Designing a minibinder against a DUF4286 domain protein

The target is a DUF4286 domain-containing protein from Planctomycetota.

Target sequence: MGIDGLHLDPGDDRHRNTKCRIRRLMTYRYTVRAFFEHEGVADEWVRWLQEGHCREVLDGGARSAEILEIEDVENGFEVRYDFPDKAGFERYERTHAPSLREEGLARFPTERGITYERACGCVIHVEG

Starting binder sequence: DFEEELRELARRPDFSDYMLQEAAERYMKENGLGPEERRAFRKEFFPIQKRVAAERREREARQ

All structures here are computed, and every shift in binding reflects a model's judgment of the predicted interface rather than a measurement.

The first trial changes the binder's Arg42 to Thr and Gln49 to Glu. Arg42 lies against the target's Phe35 and Thr115 and forms a salt bridge with Glu117, while Gln49 touches the target's Thr110 and Glu111. Predicted binding is far weaker, and the model finds no reliable placement for the binder. Losing the salt bridge could be responsible, as could putting a negative charge beside Glu111. The starting design remains the template, the best design so far, on which each trial is built.

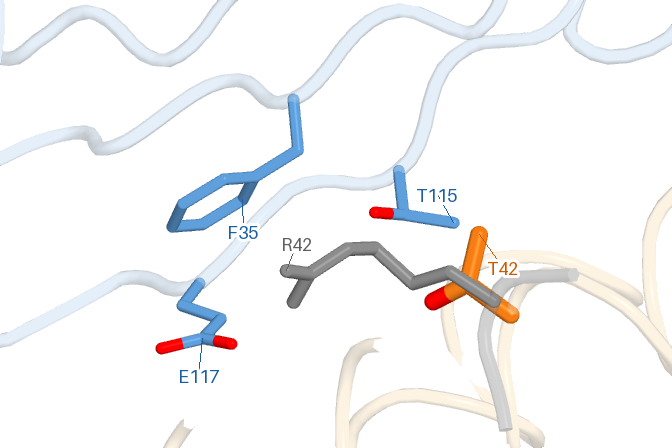
Arg42 to Thr, overlaid on the template's pose, with the old side chain gray, the new one orange and the target's Phe35, Thr115 and Glu117 blue. In every panel, a dashed line is a polar contact in that particular model; only those that persist from model to model count as bonds in the text.

The next trial changes Glu25 to Leu and Arg38 to Tyr. Glu25, on the binder's second helix, rests along a target strand at Tyr116, Glu117 and Arg118, pairing with Arg118's charge and hydrogen bonding to its backbone. Arg38, on the third helix, pairs with Glu117. The variant comes out far behind in the prediction, with no dependable pose. Both changes remove a charge that complements this strand, and either may be costly.

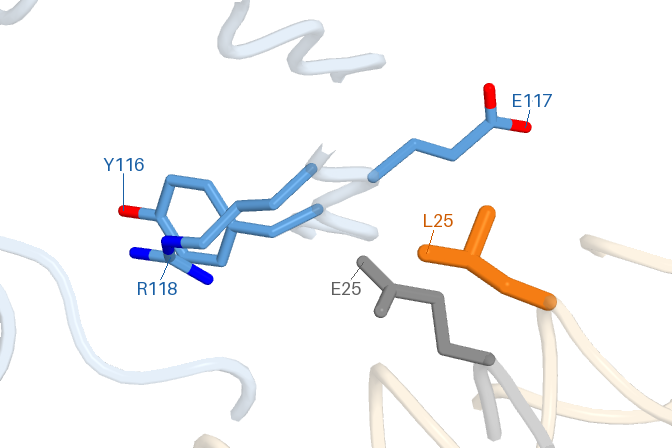
Glu25 to Leu beside the target's Tyr116, Glu117 and Arg118.

Phe46 to Gln comes with Arg57 to Leu. The Phe46 ring covers the target's Glu37, Gly113, Ile114 and Thr115, and Arg57 makes a salt bridge with Glu111. Predicted affinity falls sharply, and the binder's position becomes uncertain. Gln lacks the ring's broad nonpolar face and Leu cannot pair with an acid, but their effects cannot be separated.

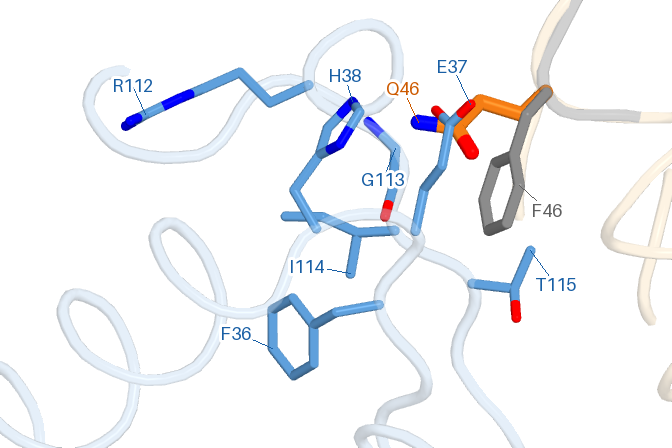
Phe46 to Gln, overlaid on the template's pose, near the target's Glu37, Gly113, Ile114 and Thr115.

Another trial takes Glu25 to Ile and Phe46 to Tyr, altering the partner of the target's Arg118 and the ring over Gly113 and Ile114. This is a much poorer predicted binder, without a convincing pose. Tyr adds only a hydroxyl, which might fit badly here, but losing Glu25's polar bonds could explain the result alone.

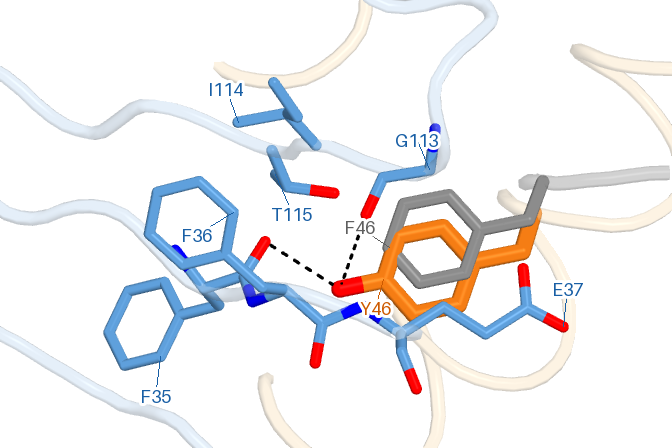
Phe46 to Tyr among the target's Phe35, Glu37, Gly113, Ile114 and Thr115.

Tyr18 to Val is paired with Arg42 to Leu. Tyr18 leans on Arg101 and Leu105 in a target helix, while Arg42 reaches across Phe35 and Thr115 to Glu117. The pair is predicted to be very damaging, leaving no trustworthy docking. Val has much less reach than Tyr, and Leu offers nonpolar surface but no charge for Glu117, so either change could be at fault.

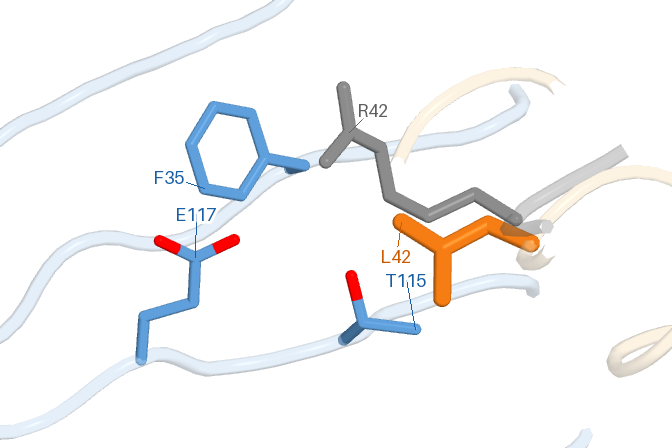
Arg42 to Leu, overlaid on the template's pose, with the target's Phe35, Thr115 and Glu117.

Ala53 to Arg is tried alone, at a spot where the binder's methyl group sits against the target's Glu111. Predicted binding is much weaker, and the model cannot settle on a pose. A positive charge near an acid looks attractive, but there may be too little room for Arg, and the binder's Arg57 already pairs with Glu111.

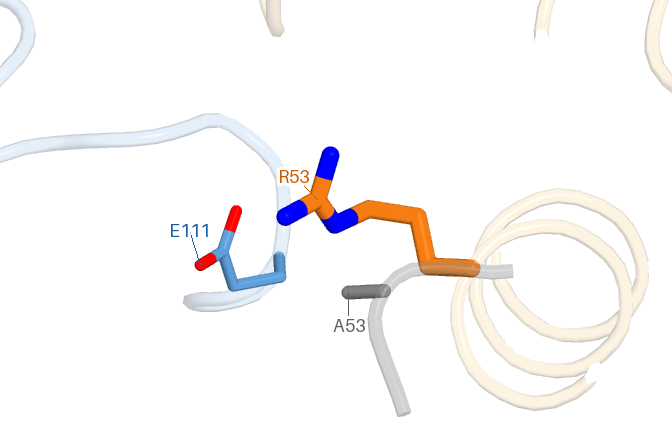
Ala53 to Arg next to the target's Glu111.

Asp17 to Leu alters a residue that touches the target's Pro109 and hydrogen bonds to both the side chain and backbone of Thr110. The variant falls well behind in the prediction and has no secure placement. Leu is similar in shape to Asp but its side chain cannot hydrogen bond, which suggests that those bonds help locate the binder.

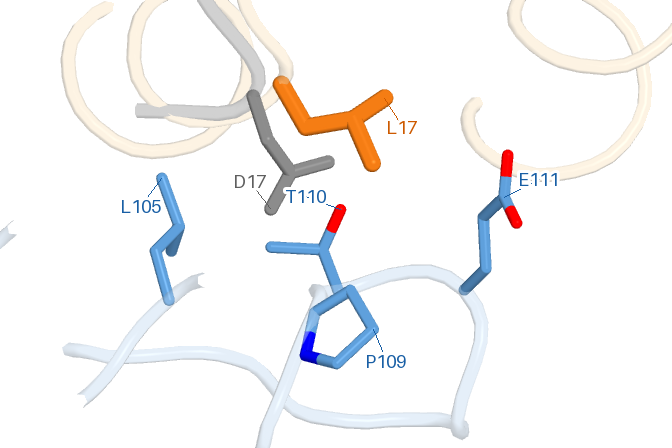
Asp17 to Leu by the target's Leu105, Pro109, Thr110 and Glu111.

Met19 to Phe and Ala24 to Gly both fall on the binder's second helix, at positions with no consistent target contact. Predicted affinity rises, and both changes enter the template. Neither new residue engages the target, but other contacts shift. The binder's Met28 now meets Glu117, and Gln49 leaves Glu111 to hydrogen bond with Thr110 and the backbone of Ile114. Meanwhile, the binder's Gln21 loses its hydrogen bond to Thr110, and Phe45 its contact there. The helices may settle differently, though neither change can be credited alone.

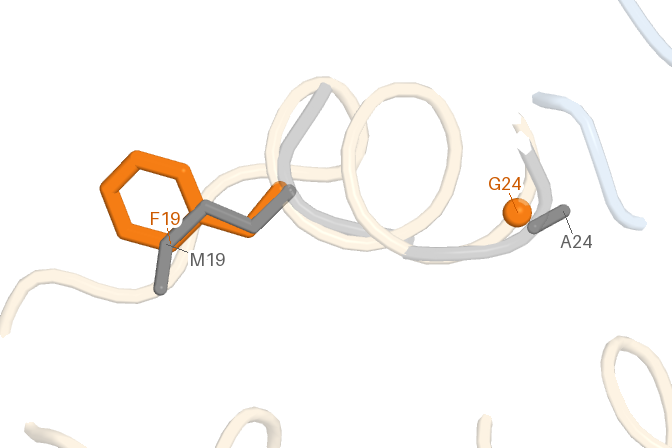
Met19 to Phe and Ala24 to Gly, with no target residue near enough to draw.

On this template, Glu25 to Leu is combined with Phe46 to Ser. Glu25 still holds the target's Arg118, and Phe46 lies over Glu37, Gly113 and Ile114. The result is a far poorer predicted binder that the model cannot place with confidence. Ser would leave most of the ring's space empty and Leu cannot bond to Arg118, so again there are two plausible causes.

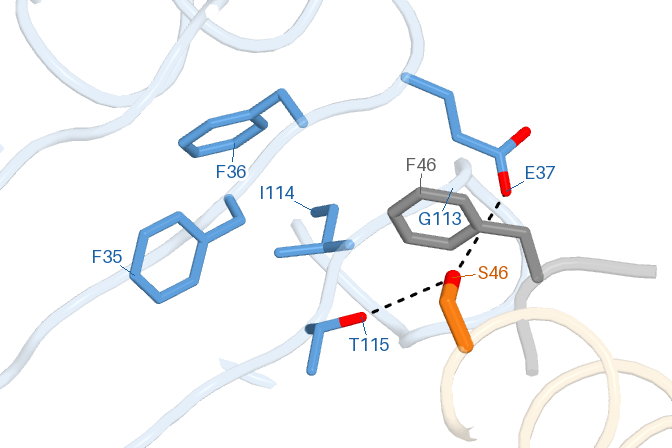
Phe46 to Ser near the target's Phe35, Glu37, Gly113, Ile114 and Thr115.

Ala53 to Gly removes the methyl group that meets the target's Glu111. Predicted affinity drops steeply. Gly only grazes Glu111, and its flexibility may also loosen the helix. Taken with the Arg result, this suggests that the position suits a small side chain that supports a helix.

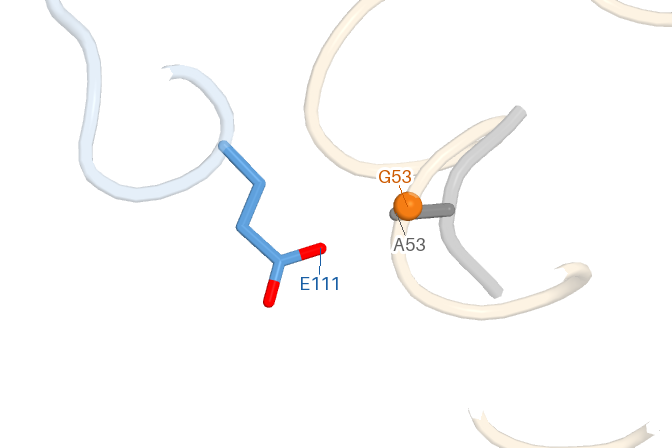
Ala53 to Gly opposite the target's Glu111.

Met28 to Ser shortens a binder side chain that now rests on the target's Glu117. The change is predicted to be highly damaging, and no clear pose emerges. Ser probably cannot span the gap, although the starting design docks without this contact, so its loss is an incomplete explanation.

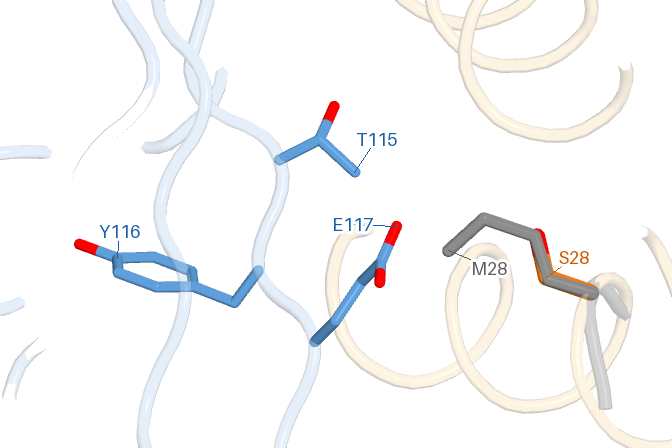
Met28 to Ser, overlaid on the template's pose, with the target's Thr115, Tyr116 and Glu117.

Pro47 to Gly and Gln49 to Ala sit close together on the binder's third helix. Pro47 makes no lasting target contact, while Gln49 hydrogen bonds to the target's Thr110 and Ile114. The variant comes out far ahead in the prediction and becomes the template. Ala49 gives up those bonds but still touches Thr110, as the binder's Leu20 and Phe45 now do. Tyr18 regains the target's Leu105, while Gln21 slips off Thr110 and Met28 off Glu117. Removing a proline may relax the helix, and a smaller residue at 49 may allow a closer fit; the trial does not distinguish these effects.

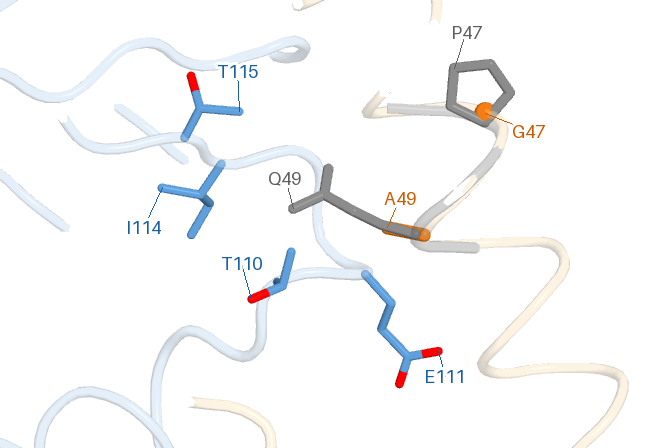
Gln49 to Ala and Pro47 to Gly, with the target's Thr110, Glu111, Ile114 and Thr115.

Ala49 to Ser adds a hydroxyl to the side chain facing the target's Thr110. Predicted binding is stronger, and Ser49 is carried forward. It keeps the contact and adds a hydrogen bond to Thr110's backbone. Nearby, Gln21 returns to Thr110 and Met28 to Glu117, while the contacts just gained by Tyr18, Leu20 and Phe45 fade. The likely benefit is a polar bond at little cost in bulk.

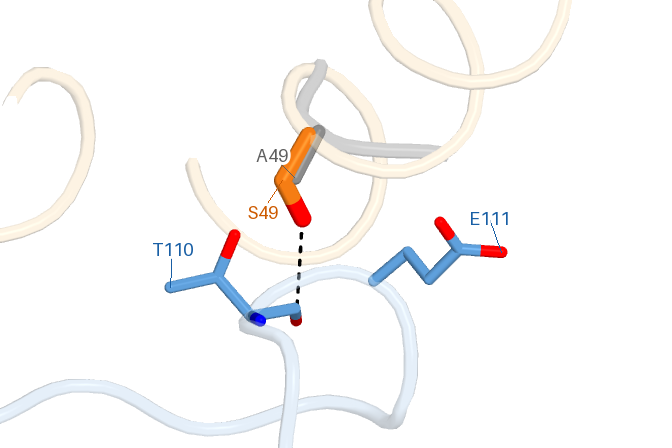
Ala49 to Ser beside the target's Thr110 and Glu111.

Asp17 to His is tried with Arg57 to Lys. Asp17 hydrogen bonds to the target's Thr110 and touches Leu105 and Pro109, while Arg57 pairs with Glu111. Predicted affinity falls a long way, and the pose becomes unreliable. His, like Leu earlier, may fail to reproduce Asp's bonds. Lys keeps the charge but has a shorter reach than Arg, and its share of the loss is unknown.

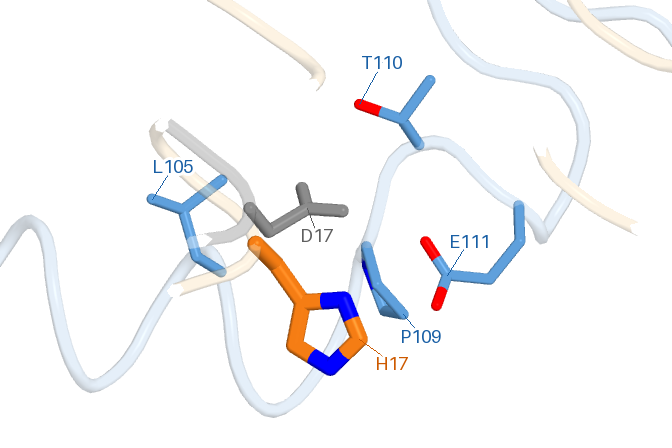
Asp17 to His by the target's Leu105, Pro109, Thr110 and Glu111.

Arg11 to Lys, on the binder's first helix, accompanies Lys43 to Gln on the third. Neither original residue stays in contact with the target. The pair is predicted to be tolerated, with binding about level, and the template is kept as it was. The replacements also stay clear of the target, which probably explains the small effect.

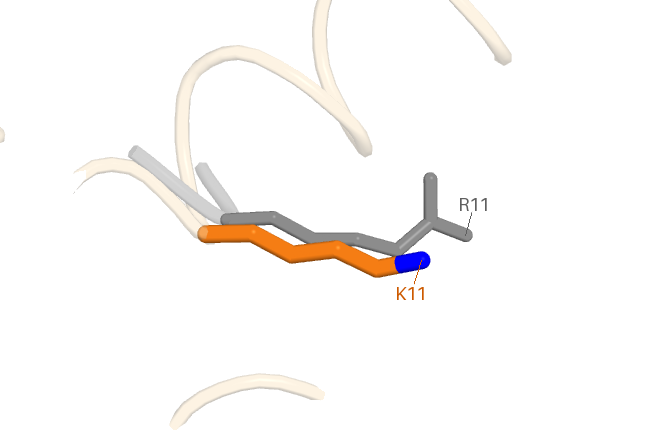
Arg11 to Lys, with no target residue close enough to show.

Arg42 to Phe, made alone, replaces the side chain that crosses the target's Phe35 and Thr115 to reach Glu117. Predicted binding is far weaker, with no credible pose. An aromatic neighbor for Phe35 apparently cannot make up for what Arg supplies. Thr, Leu and Phe all lack its long reach and positive charge, pointing to the Glu117 salt bridge as important.

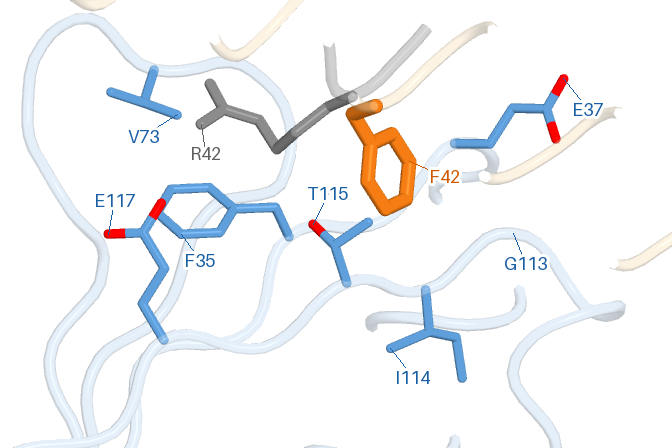
Arg42 to Phe, overlaid on the template's pose, near the target's Phe35, Val73, Thr115 and Glu117.

Glu44 to Lys is paired with Ser49 to Leu. Glu44 has no regular target partner, whereas Ser49 hydrogen bonds to the backbone of the target's Thr110. The variant comes out far behind in the prediction. Leu49 still touches Thr110 but loses that bond; the binder's Glu25 also loses its hydrogen bond to Arg118's backbone, and Lys50 its contact with Glu111. Since Ala does well at 49 without a hydrogen bond, Leu's branched bulk is a likelier problem, although the charge reversal at 44 may contribute.

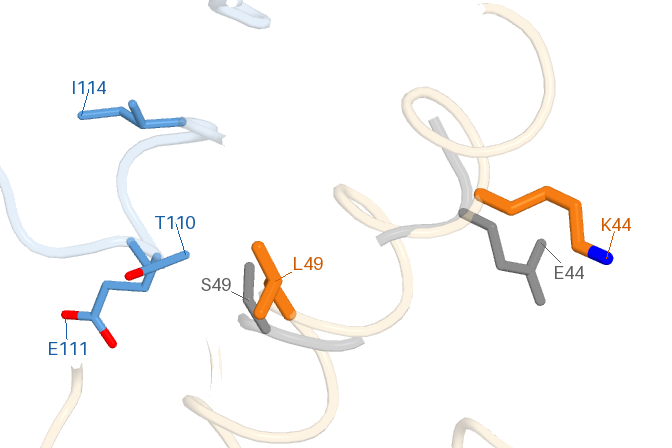
Ser49 to Leu and Glu44 to Lys, with the target's Thr110, Glu111 and Ile114.

The best design overall carries Met19 to Phe, Ala24 to Gly, Pro47 to Gly and Gln49 to Ser. It is a far better predicted binder than the starting design, with a confidently modelled interface.

Final binder sequence: DFEEELRELARRPDFSDYFLQEAGERYMKENGLGPEERRAFRKEFFGISKRVAAERREREARQ

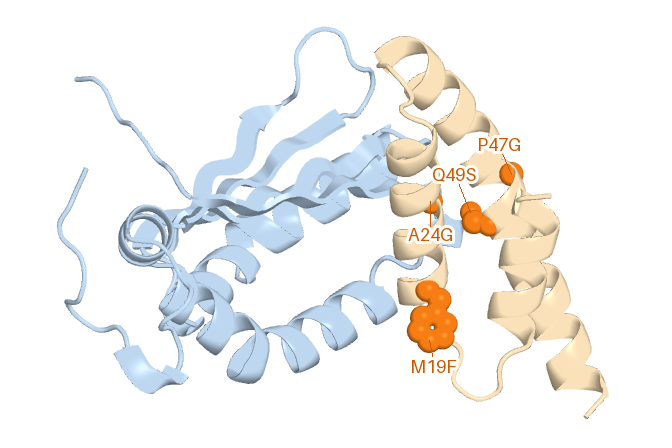
The final complex, with the target pale blue, the binder pale orange and side chains that differ from the start as orange spheres.

For this target, the predictions favor a binder that offers compact polar groups to Thr110 and matches the charges around it. Asp17 and Ser49 hydrogen bond to Thr110, and Ala53 fits against Glu111. Along the target's strand, Arg42 pairs with Glu117 and Met28 rests against it. Single changes support each of these choices.

The predictions also favor keeping an acid at binder position 25 for Arg118, Arg at 38 for Glu117, Arg at 57 for Glu111, Phe at 46 over Gly113 to Thr115, and Tyr at 18 against Arg101, though these were only changed in pairs. Gln21, Phe45 and Lys50 complete the interface but were not varied. Phe19, Gly24 and Gly47 belong to favorable pairs and may help indirectly. What the predictions disfavor is trading salt bridges or Asp17's hydrogen bonds for nonpolar side chains, cutting Met28 back to Ser, placing Arg or Gly at 53 and, less certainly, putting branched bulk at 49.